The target is a bacterial transposase.

Target sequence: MINGHAPKRFYLYAKPVDFRKGHQGLSVIVQEITKIDLFSGAAFIFRPKNAHAVKILTWDSSGLVLVHKKIEDRSFRWPPINDGVMSLSPVQFSALVEGIDWRKVHTARRTRKPKIIA

Starting binder, a 74-residue minibinder: MSRSATVTADGKTFRAVREEKGNELEITLPNGWIIEFLVSDPSDPRAIRNARRYLRAAGASDADIDELLDAVLN

Co-folded model of the target and the binder:
């Protein structure tokens, strides 16, 4: 979940992008390269050339929102670099943004996502 | 010239930044996420509705949100 917006579908663009791109530059990638509907309410996840940041572009009910985060003490677990777009479940997305191995989230575990951090 | 403001409530710190000549509003949430909103007309209440919704979801009171956004939009 992204604060204040809960997309039901998550798409990861597996080719690294220049993170100097803002709303417009990333929208071009969604519309012209992935050709997925930018205004569907899905979240589009972008990776930088290094593994320490994530940017997420999403349309919610009142506008285009660009969310980003850096982690300084570990790397996000990205898929292999390719020109494709892959779909993530909400649980896989949550694992990805916390730096957890989201590829193993398909198993039936009791502790999928912590709700409280001390 | 940029404007910035910070509000701290219940140990949660919210920060807002807006460039005077830009059309983006940047919000930093207590969990470290940074959200950028396009604000083409700050006098239009619909332009900031998205920012208010995200701040509320992250635990800011309406009074804190008003204080934060008023400082950078006016």
């Amino acid at each position: 979940m992204i604060n204040g917006h809960a997309p039901k579908r998550f798409y990861l663009y597996a080719k690294p992008v220049d993170f100097r791109k803002g709303h417009q530059g990333l929208s071009v990638i969604v519309q012209e390269i992935t050709k997925i509907d930018l205004f569907s309410g899905a979240a589009f996840i972008f990776r930088p050339k290094n593994a320490h940041a994530v940017k997420i572009l999403t349309w919610d009910s009142s506008g285009l929102v660009l969310v980003h985060k850096k982690i300084e003490d570990r790397s996000f677990r990205w898929p292999p670099i390719n020109d494709g777009v892959m779909s993530l479940s909400p649980v896989q997305f949550s694992a990805l943004v916390e730096g957890i191995d989201w590829r193993k989230v398909h198993t039936a575990r009791r502790t999928r996502k912590p709700k409280i951090i001390a | 010239m940029s404007r910035s403001a910070t509000v701290t409530a219940d140990g949660k710190t919210f920060r807002a930044v807006r460039e005077e000549k830009g059309n983006e509003l940047e919000i930093t949430l207590p969990n470290g996420w940074i959200i950028e909103f396009l604000v083409s007309d700050p006098s239009d209440p619909r332009a900031i509705r998205n920012a208010r919704r995200y701040l509320r979801a992250a635990g800011a009171s309406d009074a804190d949100i008003d204080e934060l956004l008023d400082a950078v939009l006016n």

Every structure and binding outcome here is a prediction from a computed model of the interface, and none is a measurement.

Q: On the binder's fourth strand, Trp33 lies against target Val54, Ile56, Val67, His68, Lys69 and Val97, while Ile34 pairs backbones with target His68 and packs against it. Is Trp33→Arg/Ile34→Val likely to make the binder stickier?

A: No, likely far less sticky, and the model cannot place it reliably. Putting a charge on a largely hydrophobic patch is the probable cause, though this variant cannot separate the two substitutions. The starting design remains the reference, the best so far.

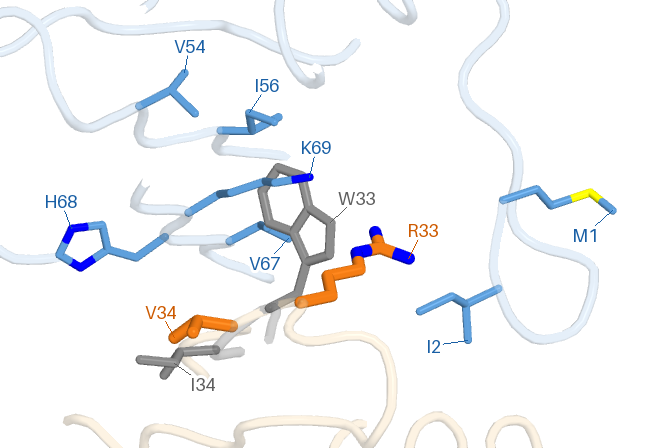
Trp33→Arg/Ile34→Val near target Val54, Ile56, Val67 and His68, with old side chains gray, new ones orange and target residues blue. Only one of the repeated predictions is pictured each time, with dashes for its possible hydrogen bonds; a bond that most other predictions lack is treated as absent in the text.

Q: Tyr54, on the binder's first helix, rests on target Ile2 through His5 and Val65, and hydrogen-bonds to target Asp60. Is Tyr54→Asn a gain or a loss for binding?

A: Seemingly a loss, with no dependable pose predicted. Asparagine is probably too small and polar to replace a ring spanning the target's N-terminal loop and neighboring strand.

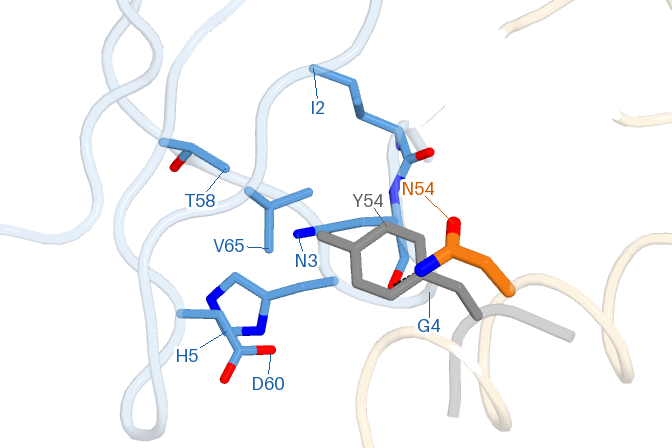
Tyr54→Asn near target Ile2 through His5, Asp60 and Val65.

Q: Asn50, on the same binder helix, hydrogen-bonds to target Ser62. What would you anticipate from Asn50→Val?

A: Essentially no change in predicted binding. Valine only grazes target Asp60, Ser62 and Val65, and binder Arg53 loses its hydrogen bond to the target's Gly4 backbone. Neither lost bond appears essential, and the reference stays.

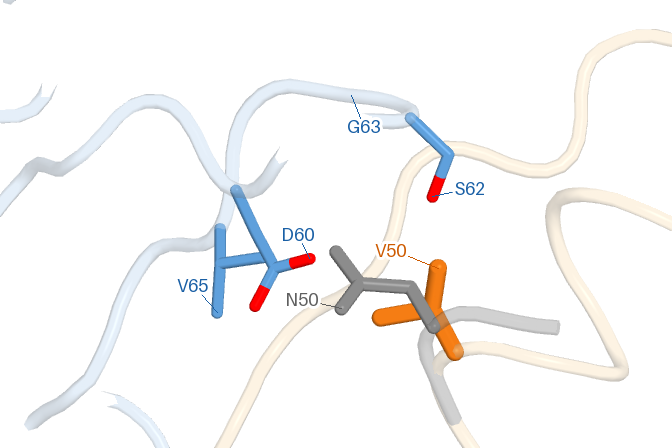
Asn50→Val near target Asp60, Ser62 and Val65.

Q: Ile35, on the binder's fourth strand, packs against target Val67. Would Ile35→Val bind less well than the reference?

A: No, it is predicted to bind better and becomes the reference. Valine keeps the Val67 contact, while binder Tyr54 loses its hydrogen bond to target Asp60. The contacts do not explain the gain, though a smaller side chain may let the strands sit together more easily.

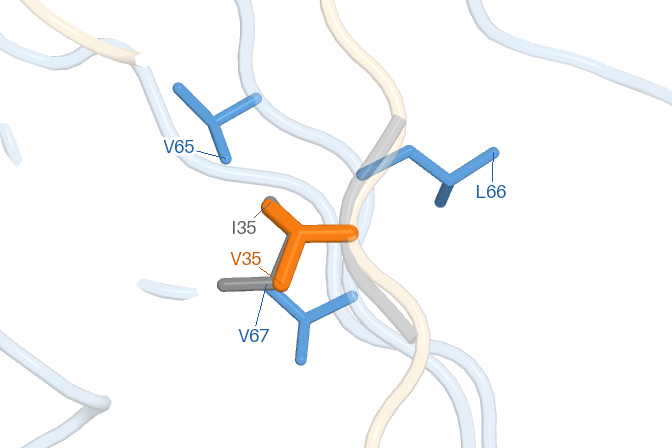
Ile35→Val near target Val65, Leu66 and Val67.

Q: Binder Trp33 covers the patch around target Val54, Ile56 and Val67. Arg53, on the binder's first helix, forms a salt bridge with target Asp60, and packs and hydrogen-bonds at target Gly4. What would you expect Trp33→His/Arg53→Gln to do to binding?

A: Probably weaken it greatly, and no trustworthy pose emerges. Histidine offers less hydrophobic surface and glutamine cannot form a salt bridge, so either could contribute.

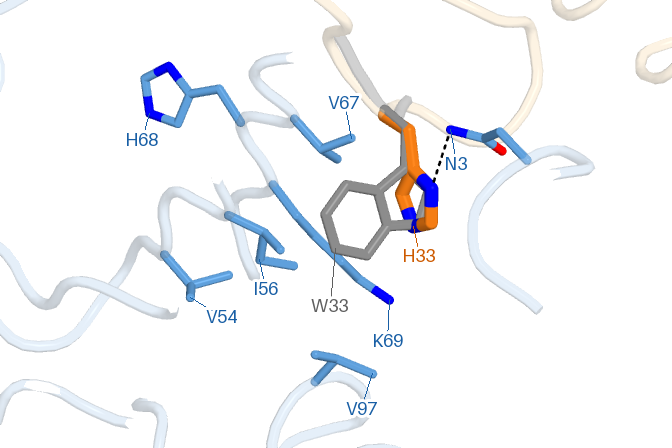
Trp33→His near target Val54, Ile56, Val67 and Val97.

Q: Binder Trp33 sits on that hydrophobic patch, and binder Ile34 lies along target His68. Would Trp33→Arg/Ile34→Thr make the binder better?

A: Probably not; it looks far worse, and its placement is uncertain. Threonine generally suits strands, so suspicion falls on the arginine, which this variant shares with the first.

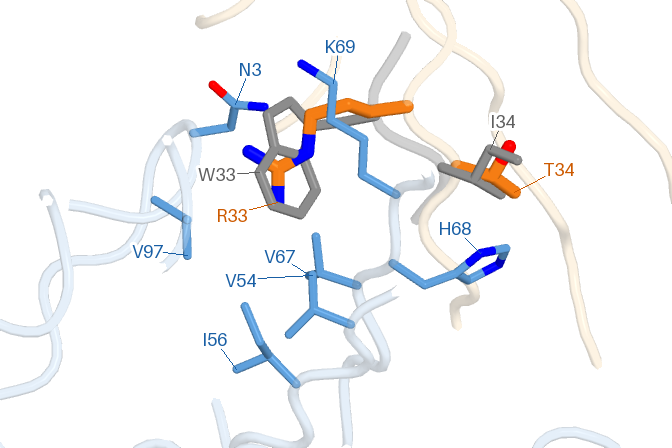
Trp33→Arg/Ile34→Thr laid onto the earlier design's pose, near target Val54, Ile56, Val67 and His68.

Q: Besides valines and an isoleucine, binder Trp33 touches target His68 and Lys69. Is Trp33→Glu likely to make the binder stickier?

A: No, likely much less sticky, with no convincing pose. This substitution alone is enough to undo the modeled interface. Any attraction to the target's lysine apparently cannot repay removing the ring and setting a carboxylate among hydrophobic side chains.

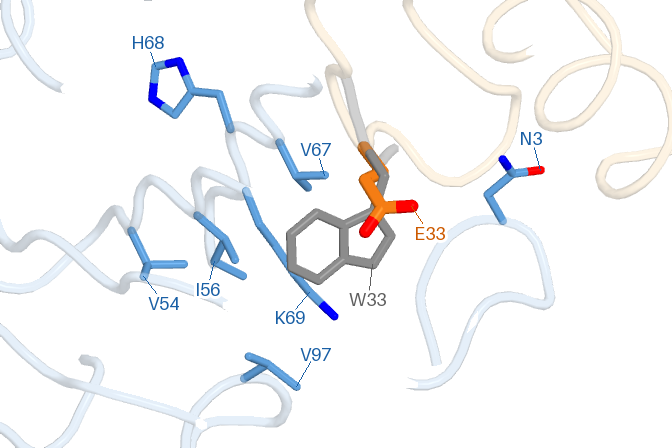
Trp33→Glu near target Val54, Ile56, Val67 and Lys69.

Q: Glu36, on the binder's fourth strand, makes backbone hydrogen bonds with target His23 and Leu66, packs against Leu66 and His68, and hydrogen-bonds to His68. Is Glu36→Val a gain or a loss?

A: Seemingly a loss in predicted binding. Valine keeps the backbone bonds and touches target His23, and binder Tyr54 regains its bond to target Asp60. However, the Leu66 packing and the His68 contacts disappear, suggesting that this site favors a polar partner for His68.

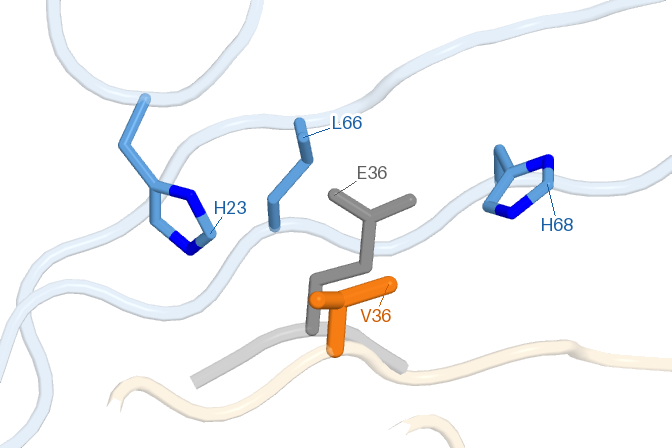
Glu36→Val near target His23, Leu66 and His68.

Q: Binder Glu36 reaches across target Leu66 to hydrogen-bond with His68. What would you anticipate from Glu36→Asp?

A: A predicted improvement, making this the new reference. Aspartate gives up the packing on target Leu66 and His68 but keeps both backbone bonds and the bond to His68. A shorter side chain may make that bond with less flexibility to lose.

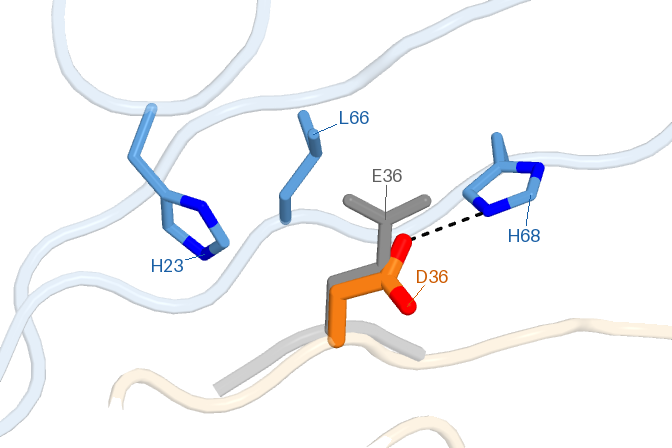
Glu36→Asp near target His23, Leu66 and His68.

Q: Glu26, on the binder's third strand, only brushes target His68, and Phe37, on the fourth, packs against target Val65. Would Glu26→Gln/Phe37→Tyr bind less well than the reference?

A: Yes, less well, by prediction. Tyrosine still meets Val65, while glutamine makes no lasting contact. Binder Leu38 gains backbone pairing with target Leu64, and binder Arg53 gains packing on target Gly4 but loses its salt bridge to Asp60. Binder Leu29 and Asn31 both leave target Asn3. The added hydroxyl may shift the fit, but neither substitution is tested alone.

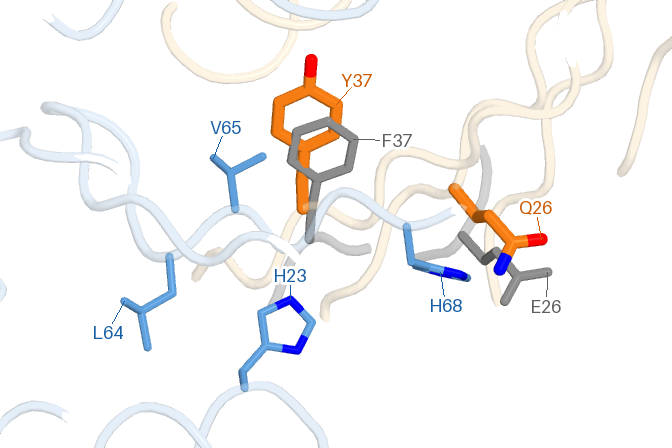
Glu26→Gln/Phe37→Tyr near target His23, Leu64, Val65 and His68.

Q: In the current reference, binder Trp33 touches target Asn3 as well as the hydrophobic patch. What would you expect Trp33→His alone to do to binding?

A: Probably weaken it sharply, leaving the pose unresolved. Histidine therefore needs no accompanying change at binder Arg53 to do the damage. A small, polar ring seems insufficient for a site that takes tryptophan's broad face.

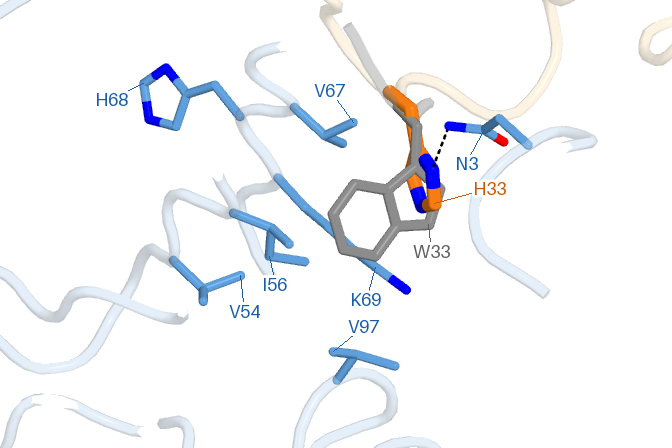
Trp33→His near target Asn3, Val54, Ile56, Val67 and Val97.

Q: Binder Ile34 pairs backbones with target His68 and packs against it. Would Ile34→Val make the binder better?

A: Probably not; it looks unchanged, so the reference stays. Valine preserves both contacts, although binder Asn50 loses a hydrogen bond to target Asp60. This tolerance points to Trp33→Arg as the likely problem in the first variant.

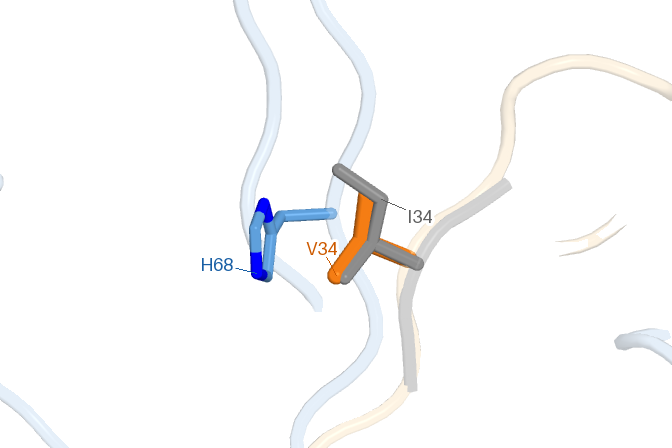
Ile34→Val beside target His68.

Q: Binder Ile34 and Asp36 both meet target His68, the first by packing and backbone pairing, the second by a hydrogen bond. Is Ile34→Ala/Asp36→Phe likely to make the binder stickier?

A: No, likely far less sticky. The backbone bonds survive, but alanine no longer packs on His68, and phenylalanine lies against target Leu66 and His68 without the hydrogen bond. Binder Asn31 and Tyr54 also lose contacts with the target's N-terminal loop. The result echoes Glu36→Val, though the alanine may share the blame.

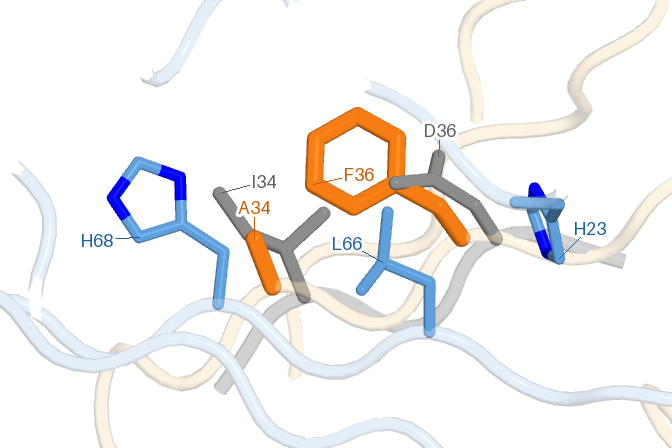
Ile34→Ala/Asp36→Phe near target His23, Leu66 and His68.

Q: Leu29, on the binder's third strand, touches target Asn3, while binder Tyr54 rests on target Asn3, His5 and Val65. Is Leu29→Val/Tyr54→Phe a gain or a loss?

A: Seemingly a large loss, with no reliable pose predicted. Both substitutions are conservative, and their effects cannot be separated. The shorter valine could disturb the binder's own packing, or tyrosine's hydroxyl could matter more than its contacts suggest.

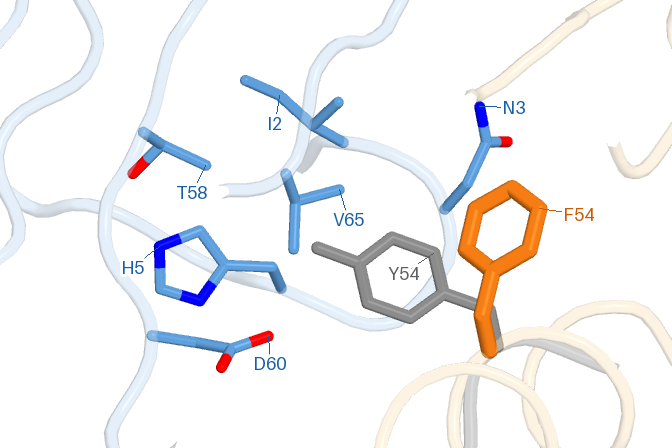
Tyr54→Phe laid onto the earlier design's pose, near target Asn3, His5, Asp60 and Val65.

Q: On the binder's fourth strand, Ile34 lies along target His68 and Leu38 packs against target His23. What would you anticipate from Ile34→Ser/Leu38→Met?

A: Essentially no predicted change, and neither is carried forward. Serine keeps the pairing and packing with His68, methionine still meets His23, and binder Glu26 gains a hydrogen bond to His68. Binder position 34 seems to contribute mainly through its backbone.

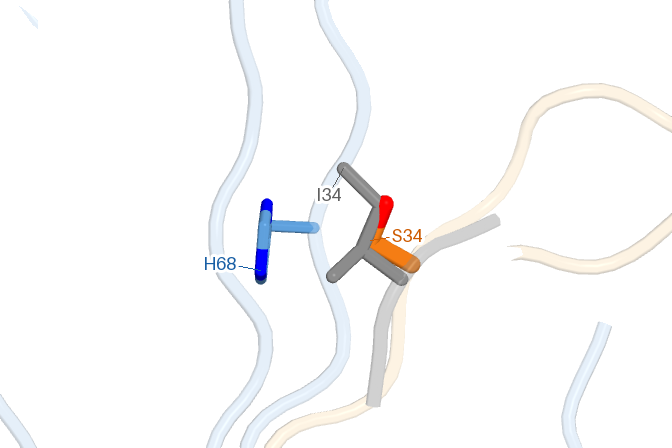
Ile34→Ser beside target His68.

Q: Binder Asn50 hydrogen-bonds to target Asp60 and Ser62, and binder Tyr54 packs on target Asn3, His5 and Val65. Would Asn50→Arg/Tyr54→Arg bind less well than the reference?

A: Yes, it is expected to bind far less well. Binder Arg50 touches only target Gly63. Binder Arg54 forms a salt bridge with target Asp60 and packs and hydrogen-bonds at Asn3, but leaves His5 and Val65. The new bonds apparently cannot offset the lost contacts, and crowding positive charges around binder Arg53 may add to the cost.

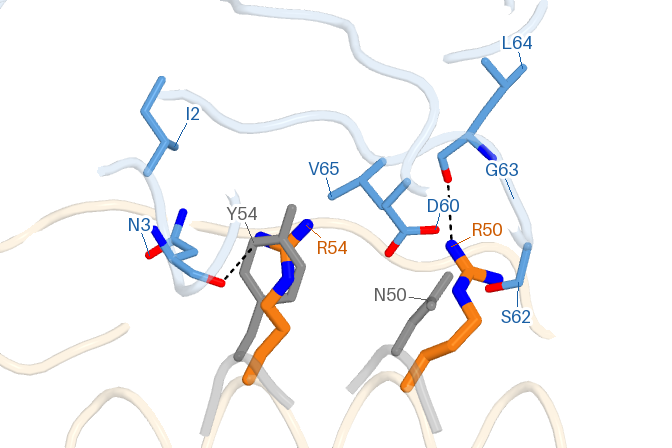
Asn50→Arg/Tyr54→Arg near target Asn3, Asp60, Ser62, Gly63 and Val65.

Q: Binder Leu29 touches only Asn3 on the target. What would you expect Leu29→Asn to do to binding?

A: Probably weaken it severely, and the model finds no settled pose. So modest a contact hardly explains the drop. Leucine may instead support the binder's own fold, which would also fit the result for Leu29→Val/Tyr54→Phe.

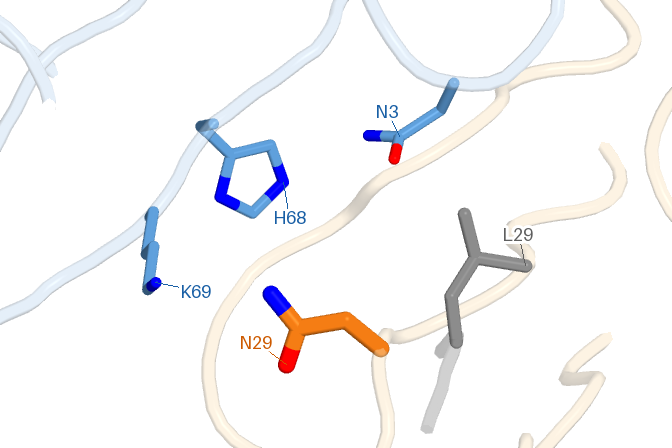
Leu29→Asn laid onto the earlier design's pose, near target Asn3, His68 and Lys69.

Q: Asn31, in a binder loop, hydrogen-bonds to target Asn3 and, through its backbone, to target Lys69. Ala47, on the binder's first helix, has no persistent target contact. Would Asn31→Asp/Ala47→Leu make the binder better?

A: Probably, yes, and both substitutions enter the reference. Aspartate keeps the bond to Lys69 but loses the one to Asn3, which binder Leu29 also stops touching. Leu47 makes no steady contact with the target. The contacts do not explain the predicted gain: a negative charge near Lys69 or better packing within the binder could help, but neither substitution can take the credit alone.

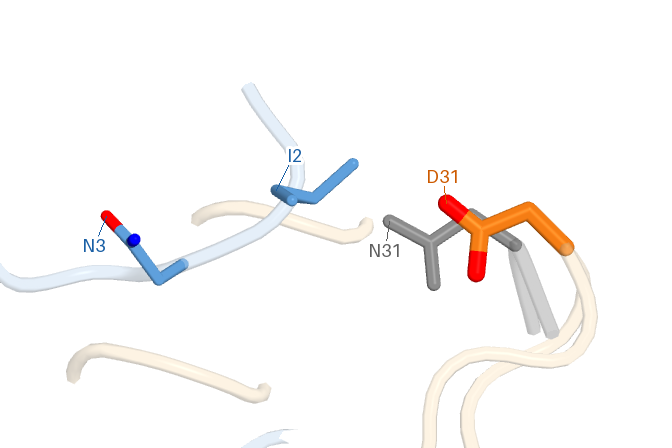
Asn31→Asp near target Ile2 and Asn3.

Q: Binder Phe37 packs against target Val65. Is Phe37→Leu likely to make the binder stickier?

A: No, likely less sticky, so the reference stays. Leucine still touches Val65, and binder Glu24 gains a hydrogen bond to target His23, so the contacts give no clear reason. Phenylalanine may simply fill this space best, which would also fit the decline of the variant carrying tyrosine here.

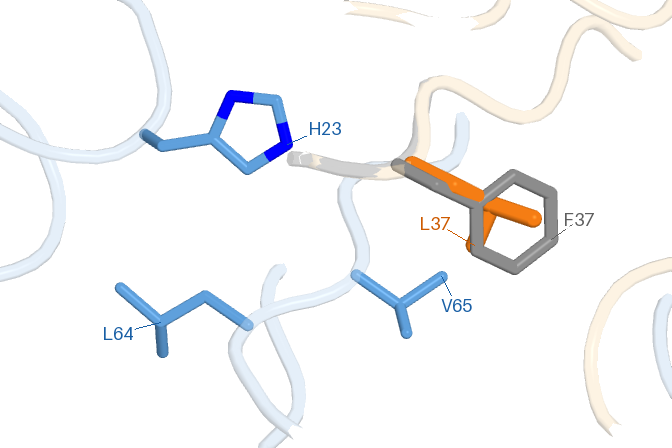
Phe37→Leu near target His23, Leu64 and Val65.

The best design overall carries Asn31→Asp/Ile35→Val/Glu36→Asp/Ala47→Leu. It is predicted to bind far better than the start, with a confidently modeled interface.

Final binder: MSRSATVTADGKTFRAVREEKGNELEITLPDGWIVDFLVSDPSDPRLIRNARRYLRAAGASDADIDELLDAVLN

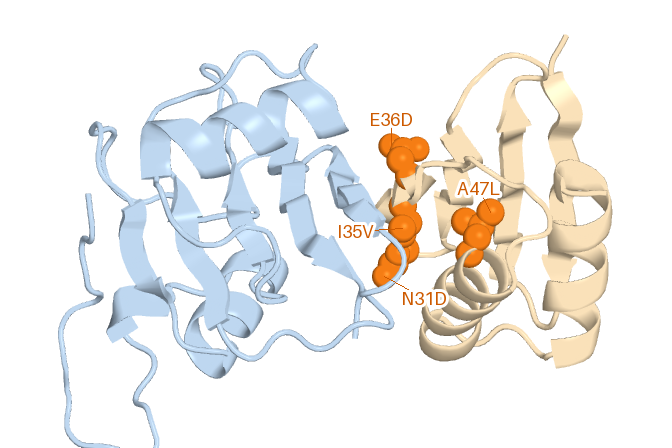
The whole final complex, with the target pale blue, the binder pale orange and side chains that differ from the start as orange spheres.

Q: What does this target want from a binder?

A: The predictions favor a strand that pairs, through binder positions 34 and 36, with the backbone of target His68 and Leu66. They favor tryptophan at binder position 33 to cover target Val54, Ile56, Val67 and Val97; every variant with a charged or smaller polar residue there fares far worse.

Further along the binder strand, they favor a compact valine at 35 against target Val67, a short acid at 36 to hydrogen-bond with target His68, and phenylalanine at 37 on target Val65. Elsewhere in the binder, they favor keeping tyrosine at 54 against the target's N-terminal loop and Val65, keeping leucine at 29, and taking Asp31 and Leu47 together.

Binder position 34 accepts valine, or serine alongside methionine at 38, and position 50 accepts valine. The predictions argue against hydrophobic side chains at 36, polar replacements at 29 or 54, and giving up established packing for a new salt bridge.